Client: The target is archaeal elongation factor 1-beta: MATVGVIIQVVPGSPDADFDKISEECSKLIKAFAETERVDVKLEPMAFGLKAIKLLFLMEEEKGDLEPLEEQLKKVEGVQNAETIDVRRTIG

The starting nanobody, numbered sequentially along the chain, is: QVQLQESGGGLVQAGGSLRLSCAASGSVSDIYLMGWYRQAPGKQREFVAISFGSILDYAGSVKGRFTISRDNAKNTVYLQMNSLEPEDTAVYYCNVLTSRGDYWGQGTQVTVSA

In silico complex, binder last:
């Protein structure tokens, strides 16, 4: 059983988006999918006043494809896009 | 390029404590993960502890005895090792994951005598 570190980038559709609410909703979905208690959230500037929400979490590699999670995240109110930008194995 | 400087290893009696440090320098950008692995003679390298962002995780054999912490301003990770046992004897390796790559230290020897 291998643990992976995952970084998903969520892009809100507007600079006026409620980043806290979006982050909270995305974190709930990730916790359920990855069966984890913890998601770390980072806000990073983009162009034109937009901010990306980076969501960091650990999960078991056997949980498989992240596409279903990405599709769930895209349905969160205020989200324009969600994509996995990094997957890194931890040896545990 | 990223350089890792490990320190804090050595010889200690069972029940004792050591604190390992690993400072990352050079072309450091966003550091996503800092962690510790160890390798005893004749064994495969094994996970000890990581900090992934603010998320901490530990091998079961060290939970409650070892604590990982970070100083993000110094790009430095620490491993506080308490209640050391002879089974903790190993070379301890620092691991750092950045946006540019995955980096490993040269290792520091920890020896726990009975």

Consultant: Every structure and outcome here comes from a structural model, so the effects are plausible but unverified predictions.

Client: The first trial changes the binder's Ser54 to Asp. This CDR2 serine hydrogen-bonds to the target's Arg38 and Asp40, with a backbone bond to Asp40 as well.

Consultant: It ranks about the same, so the starting design stays. The hydrogen bonds disappear and Asp54 sits near the like-charged Asp40, a seemingly poor exchange whose neutral result the contacts don't explain.

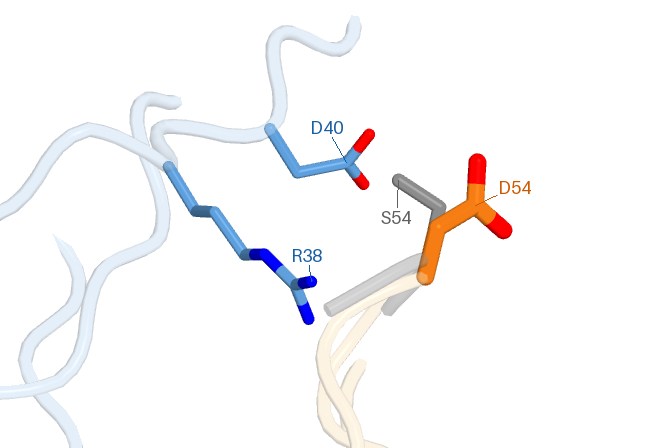
Ser54 to Asp beside Arg38 and Asp40, with the old side chain gray, the new one orange and target residues blue. Each close-up shows one of several predicted models, with close polar atoms joined by dashes; the text counts only contacts that most of the models share.

Client: What about Phe52 to Pro, also in CDR2? The ring rests against the target's Gly5, Val6, Ile7, Leu56, Phe57 and Leu58.

Consultant: That is a large predicted loss, and the model cannot place the binder reliably. Proline probably leaves this hydrophobic patch uncovered, and may distort the loop too.

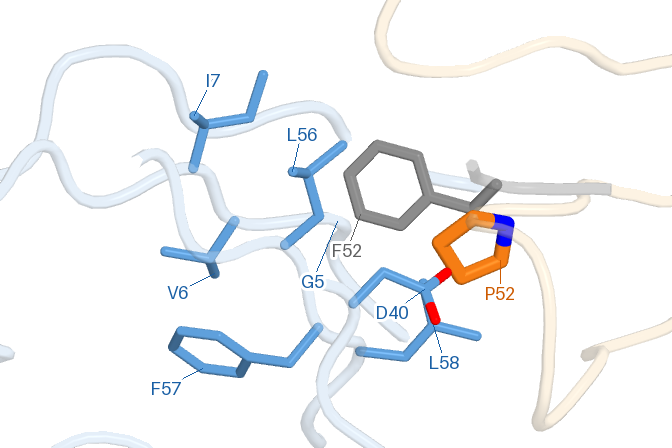
Phe52 to Pro, with target residues Gly5 to Ile7 and Leu56 to Leu58.

Client: Next come Asp30 to His, Phe52 to Trp and Gly53 to His together. Asp30, in CDR1, lies near the target's like-charged Glu44, Phe52 covers that patch, and Gly53 grazes the target's Asp40 and Leu56.

Consultant: The combination is predicted to bind worse. With no dependable model of the complex, I can't assign the loss to any one mutation.

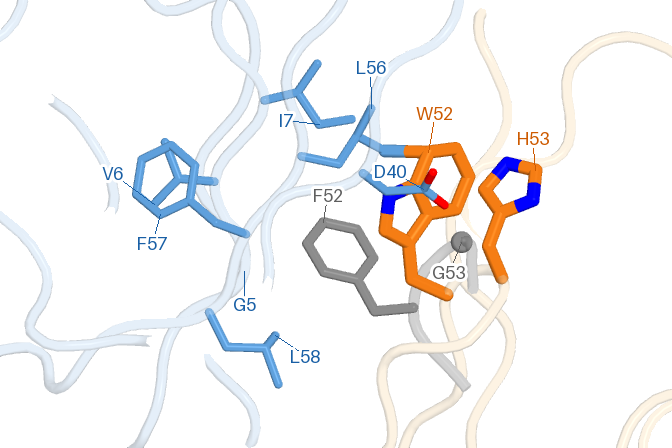
Phe52 to Trp and Gly53 to His, near the target's Ile7, Asp40 and Leu56.

Client: And Gly53 to Val alone, at that glancing contact with the target's Asp40 and Leu56?

Consultant: It ranks worse, and the binding mode becomes uncertain. Glycine allows backbone angles that valine resists, so the loop's shape may be affected.

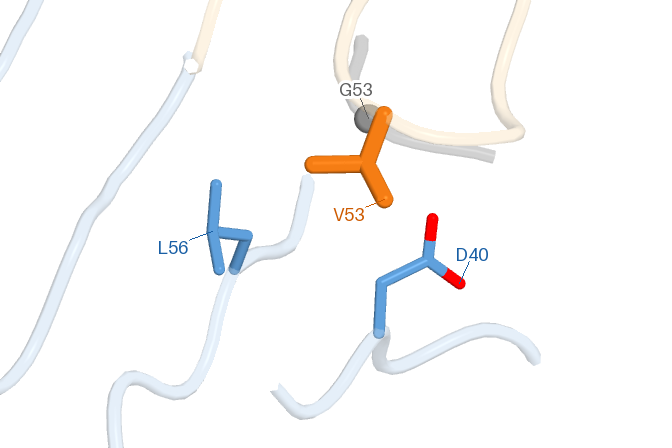
Gly53 to Val beside the target's Asp40 and Leu56.

Client: Suppose we change Phe52 to Ala, where the ring lies across the target strands carrying Ile7 and Leu58.

Consultant: The calculation disfavors it and finds no convincing placement. Alanine is easy on a backbone, so the missing ring is the likely cause: a methyl group covers little of that surface.

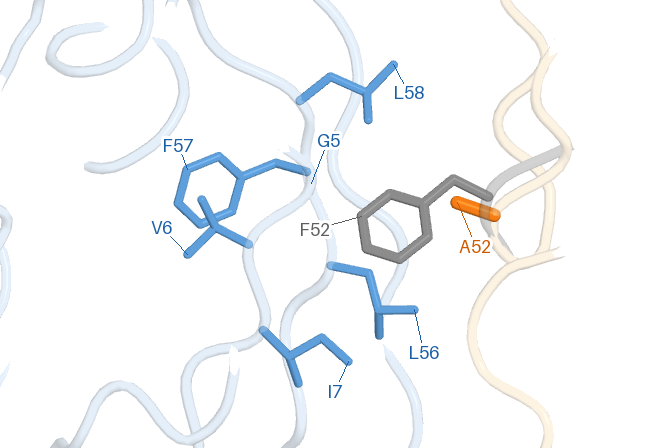
Phe52 to Ala, with target residues Gly5 to Ile7 and Leu56 to Leu58.

Client: How about Gly53 to Phe, Ser54 to Thr and Ile55 to Gln? Gly53 skims the target, Ser54 bonds to its Arg38 and Asp40, and Ile55 leans on its Arg38, Val39, Asp40 and Leu58.

Consultant: The ranking is essentially unchanged, so these aren't kept. Phe53 meets the target's Asp40, Lys42 and Leu56, and Thr54 retains serine's bonds. Gln55 hydrogen-bonds to Asp40 and to the backbone of the target's Leu56 and Leu58, while the binder's Phe47 reaches Thr90. Burying polar groups costs them their water, which may offset the new bonds. A large residue can evidently fit at 53, at least in this company.

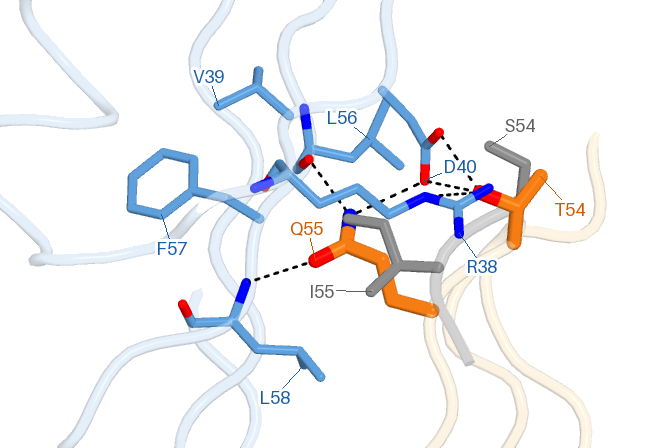
Ser54 to Thr and Ile55 to Gln, with target residues Arg38 to Asp40 and Leu56 to Leu58.

Client: Then Ser54 to Pro, where both side chain and backbone bond to the target's Asp40?

Consultant: A predicted loss, with no trustworthy complex. Proline has neither a hydroxyl nor a backbone NH to offer the carboxylate, and its rigidity may also reshape the turn.

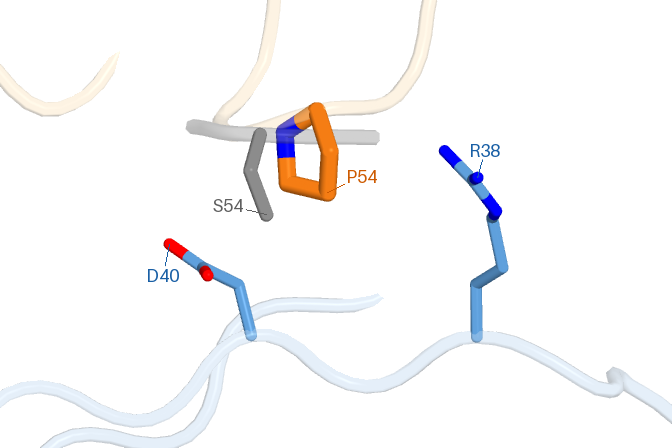
Ser54 to Pro beside the target's Arg38 and Asp40.

Client: What does Gly53 to Ser do? The glycine only brushes the target's Asp40 and Leu56.

Consultant: It is predicted to bind worse, and its position on the target is unresolved. Since little serine fails where phenylalanine was tolerated in combination, size alone is no explanation. Glycine's flexibility may matter when its neighbors are unchanged.

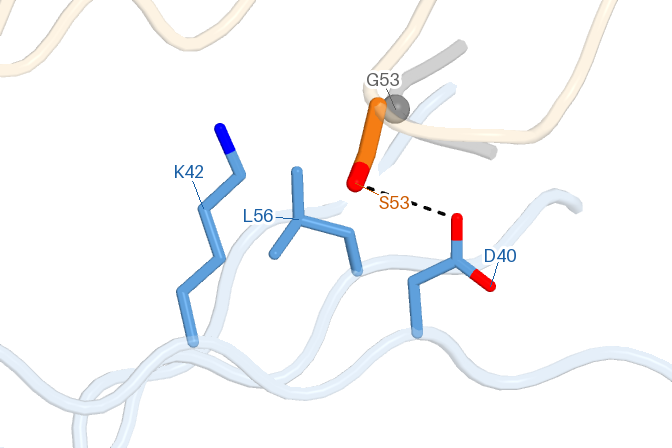
Gly53 to Ser near the target's Asp40, Lys42 and Leu56.

Client: And Ser54 to Gln, replacing the hydroxyl that bonds to the target's Arg38 and Asp40?

Consultant: The calculation has no real preference, so serine stays. Gln54 keeps the backbone bond and lies against Asp40, but its side chain forms no hydrogen bond. The added contact may roughly repay what is lost.

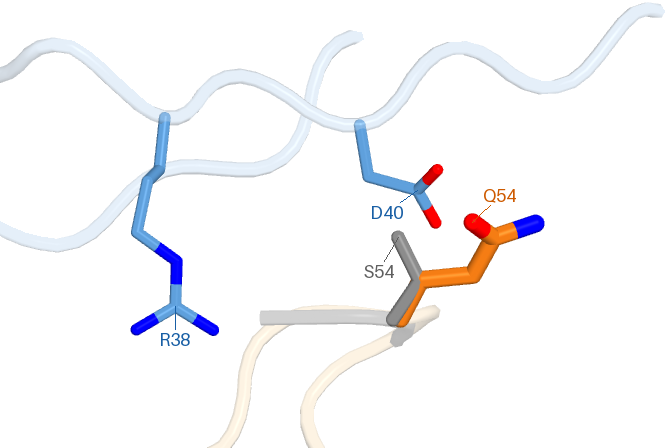
Ser54 to Gln beside the target's Arg38 and Asp40.

Client: Now Asp30 to Asn, Ser54 to His and Ile55 to Tyr. The old residues sit near the target's Glu44, bond to its Arg38 and Asp40, and touch its Val39 and Leu58, respectively.

Consultant: This set ranks worse and yields no reliable binding mode. Adjacent rings could crowd the strand edge around Asp40, though no mutation is isolated.

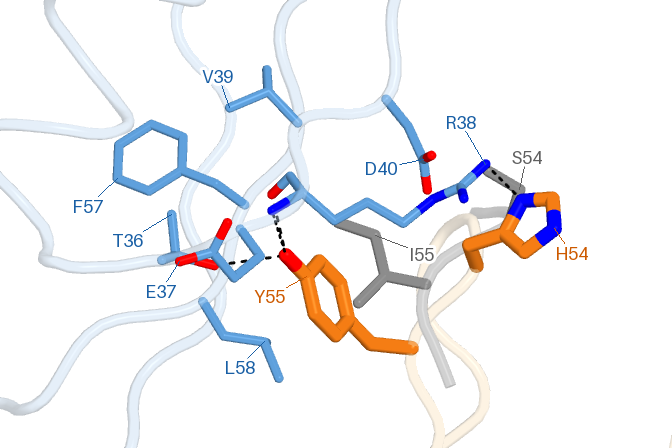
Ser54 to His and Ile55 to Tyr, with target residues Thr36 to Asp40, Phe57 and Leu58.

Client: What about Ser54 to Asn, again at the contact with the target's Arg38 and Asp40?

Consultant: That is a predicted gain, making it the best design so far. Asn54 gives up Arg38 but nestles against Asp40, bonding through both backbone and side chain. Its amide seems to have the right reach and chemistry: glutamine is longer, and aspartate has a similar shape but no side-chain hydrogen to donate.

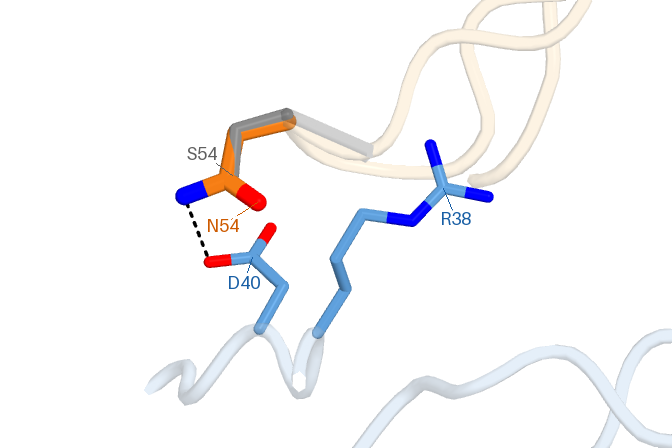
Ser54 to Asn beside the target's Arg38 and Asp40.

Client: With Asn54 in place, take Tyr32 to Thr, Ile50 to His and Gly53 to Arg. Tyr32, in CDR1, touches the target's Ile7; Ile50, in CDR2, touches its Leu58; and Gly53 skims Asp40, Lys42 and Leu56.

Consultant: The calculation strongly disfavors this, and no credible complex emerges. Weakened hydrophobic contacts or an arginine near Lys42 could be responsible, but their effects can't be separated.

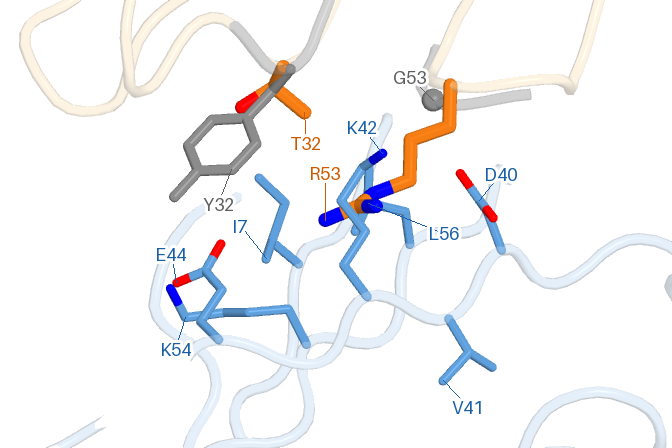
Tyr32 to Thr and Gly53 to Arg, overlaid on the earlier design's pose near the target's Ile7, Asp40 and Lys42.

Client: And Asp30 to Thr, Tyr32 to Arg and Ile55 to Val? Asp30 is near the target's Glu44, Tyr32 contacts Ile7, and Ile55 contacts Arg38 through Asp40 and the target's Leu58.

Consultant: It ranks far worse, with the placement in doubt. Both this trial and the previous one remove Tyr32, which suggests its ring is useful, although it never changes alone.

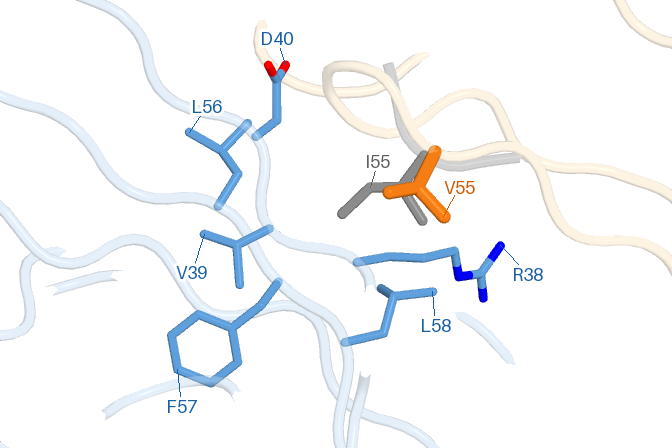
Ile55 to Val, overlaid on the earlier design's pose near the target's Arg38, Val39, Asp40 and Leu58.

Client: Next are Ile50 to Trp, Gly53 to Arg and Asn54 to Ile. Ile50 meets the target's Leu58, Gly53 makes only light contact, and Asn54 bonds to Asp40.

Consultant: The variant is predicted to bind much worse, and the model settles on no clear arrangement. Isoleucine's side chain cannot hydrogen-bond to Asp40, and the added bulk at 50 and 53 may contribute.

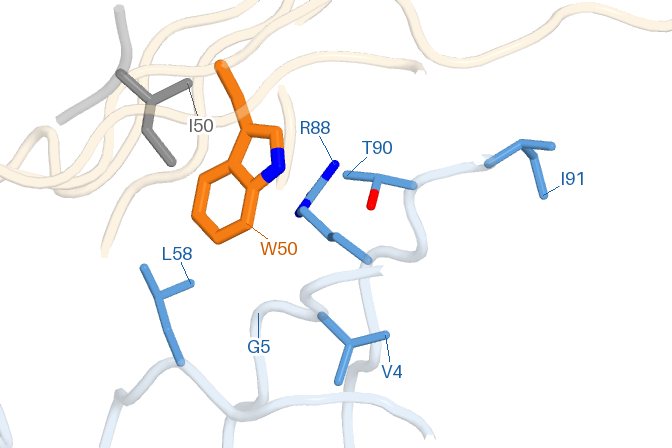
Ile50 to Trp near the target's Gly5, Leu58, Arg88, Thr90 and Ile91.

Client: What about the binder's own Leu56 to Gln? Its backbone, in CDR2, hydrogen-bonds to the target's Arg38.

Consultant: That ranks worse. Gln56 hardly reaches Arg38, which bonds to the backbone of Asn54 instead. The binder's Leu33 gains contact with Arg88, but Ile55 leaves Val39 and Asp40, and the framework's Tyr37 loses a bond to the backbone of Thr90. Leucine may help hold the loop in position, since changes spread well beyond this residue.

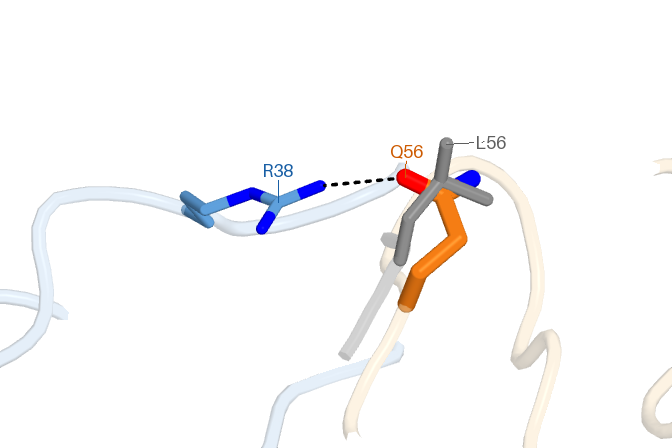
The binder's Leu56 to Gln beside the target's Arg38.

Client: In CDR3 we have Leu97 to Tyr. The leucine lies against the target's Arg88.

Consultant: A large predicted gain, and this becomes the best design so far. Tyr97 keeps the Arg88 contact and extends to the target's Asp86, touching it and hydrogen-bonding to it. Tyrosine probably suits this charged pair because its flat ring can lie along arginine while its hydroxyl donates to the carboxylate.

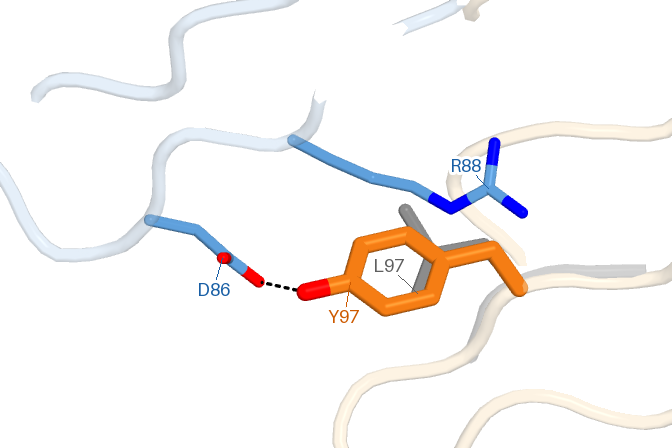
Leu97 to Tyr beside the target's Asp86 and Arg88.

Client: On top of Asn54 and Tyr97, consider Asp30 to Ser, Phe52 to Trp and Asp57 to Asn. Asp30 is close to the target's Glu44, Phe52 covers the hydrophobic patch, and Asp57, in CDR2, touches the target's Leu58.

Consultant: The calculation favors it, so all three are carried forward. Ser30 replaces a like-charge pairing with a hydrogen bond to Glu44. Trp52 keeps the patch, reaches Arg88 and Ile91, and bonds to the backbone of the target's Val6 and Phe57. Asn57 still touches Leu58 and adds a bond to the backbone of Ile91. Elsewhere, Tyr32 gains contact with the target's Leu56 and Ile50 loses Thr90.

Less repulsion and fuller coverage are plausible reasons, but no mutation can take sole credit. Trp52 also appeared in a losing combination with His30 and His53, so context seems to matter.

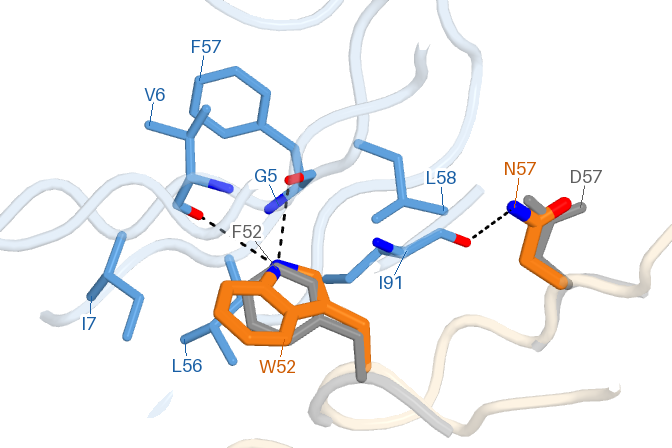
Phe52 to Trp and Asp57 to Asn, with target residues Gly5 to Ile7, Leu56 to Leu58 and Ile91.

Client: From there, what about Leu33 to Val, Ile50 to Leu and Asn54 to Lys? Leu33, in CDR1, grazes the target's Arg88 and Ile91, Ile50 now rests on Ile91, and Asn54 bonds to Asp40.

Consultant: It ranks much worse, without a dependable complex. Lysine complements Asp40 in charge but may be too long to replace asparagine's close fit. The two hydrophobic swaps could matter as well.

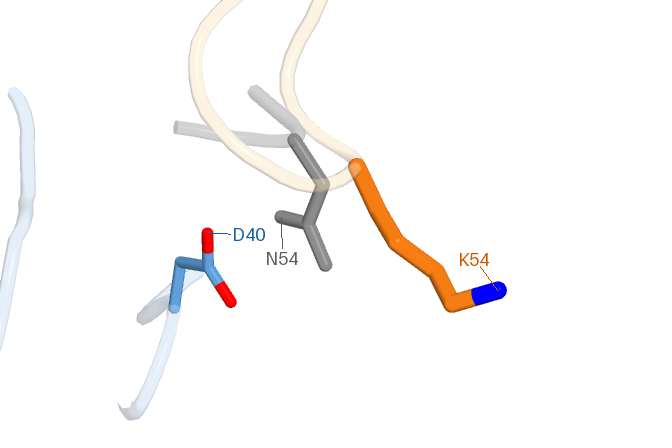
Asn54 to Lys, overlaid on the earlier design's pose beside the target's Asp40.

Client: And Ser30 to Lys, Ile55 to Pro and Tyr97 to Arg? Ser30 bonds to the target's Glu44, Ile55 touches its Arg38, Val39 and Leu58, and Tyr97 engages Asp86 and Arg88.

Consultant: It is strongly disfavored by the calculation, and the binder's placement is uncertain. Proline may bend CDR2, and arginine at 97 would face Arg88 as well as Asp86, though neither explanation is isolated.

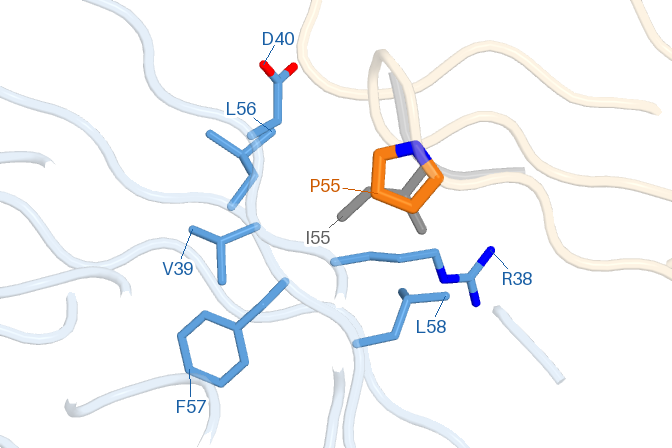
Ile55 to Pro, overlaid on the earlier design's pose near the target's Arg38, Val39, Asp40 and Leu58.

Client: Which design comes out best overall?

Consultant: The one carrying Asp30 to Ser, Phe52 to Trp, Ser54 to Asn, Asp57 to Asn and Leu97 to Tyr. It is predicted to bind far better than the start, with a confidently modelled interface: QVQLQESGGGLVQAGGSLRLSCAASGSVSSIYLMGWYRQAPGKQREFVAISWGNILNYAGSVKGRFTISRDNAKNTVYLQMNSLEPEDTAVYYCNVYTSRGDYWGQGTQVTVSA

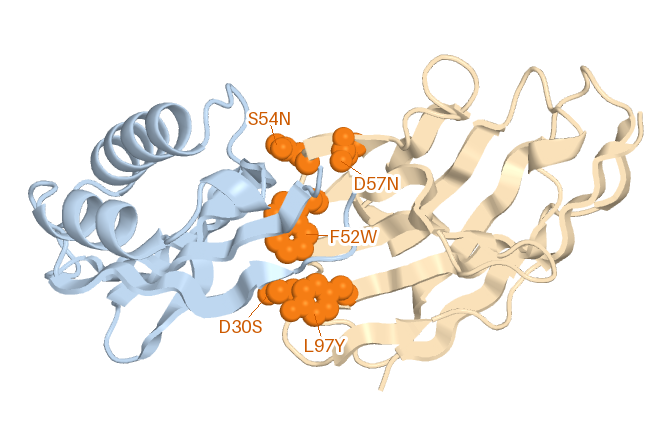
The whole final complex, with the target pale blue, the binder pale orange and side chains that differ from the start as orange spheres.

Client: So what does this target want from a binder?

Consultant: The predictions favor a large aromatic at binder position 52, covering the target's strands around Ile7 and Leu58, with Tyr32, Ile50 and Ile55 nearby. At the acidic residues they favor neutral hydrogen-bond donors: Asn54 for Asp40, Tyr97 for Asp86 and, on evidence from a combination, Ser30 for Glu44.

In the final model, the binder's Asn95 and Asp102 also hold Arg88 through a hydrogen bond and a salt bridge, while Tyr37, Phe47 and Asn57 engage the target's tail from Thr90 to Gly92.

The predictions favor keeping the binder's Gly53 and Leu56, and avoiding a small residue at 52 or proline at 52 or 54. Every combination that introduced lysine or arginine also ranked far worse, so an acidic residue on the target is not reason enough to add a positive charge.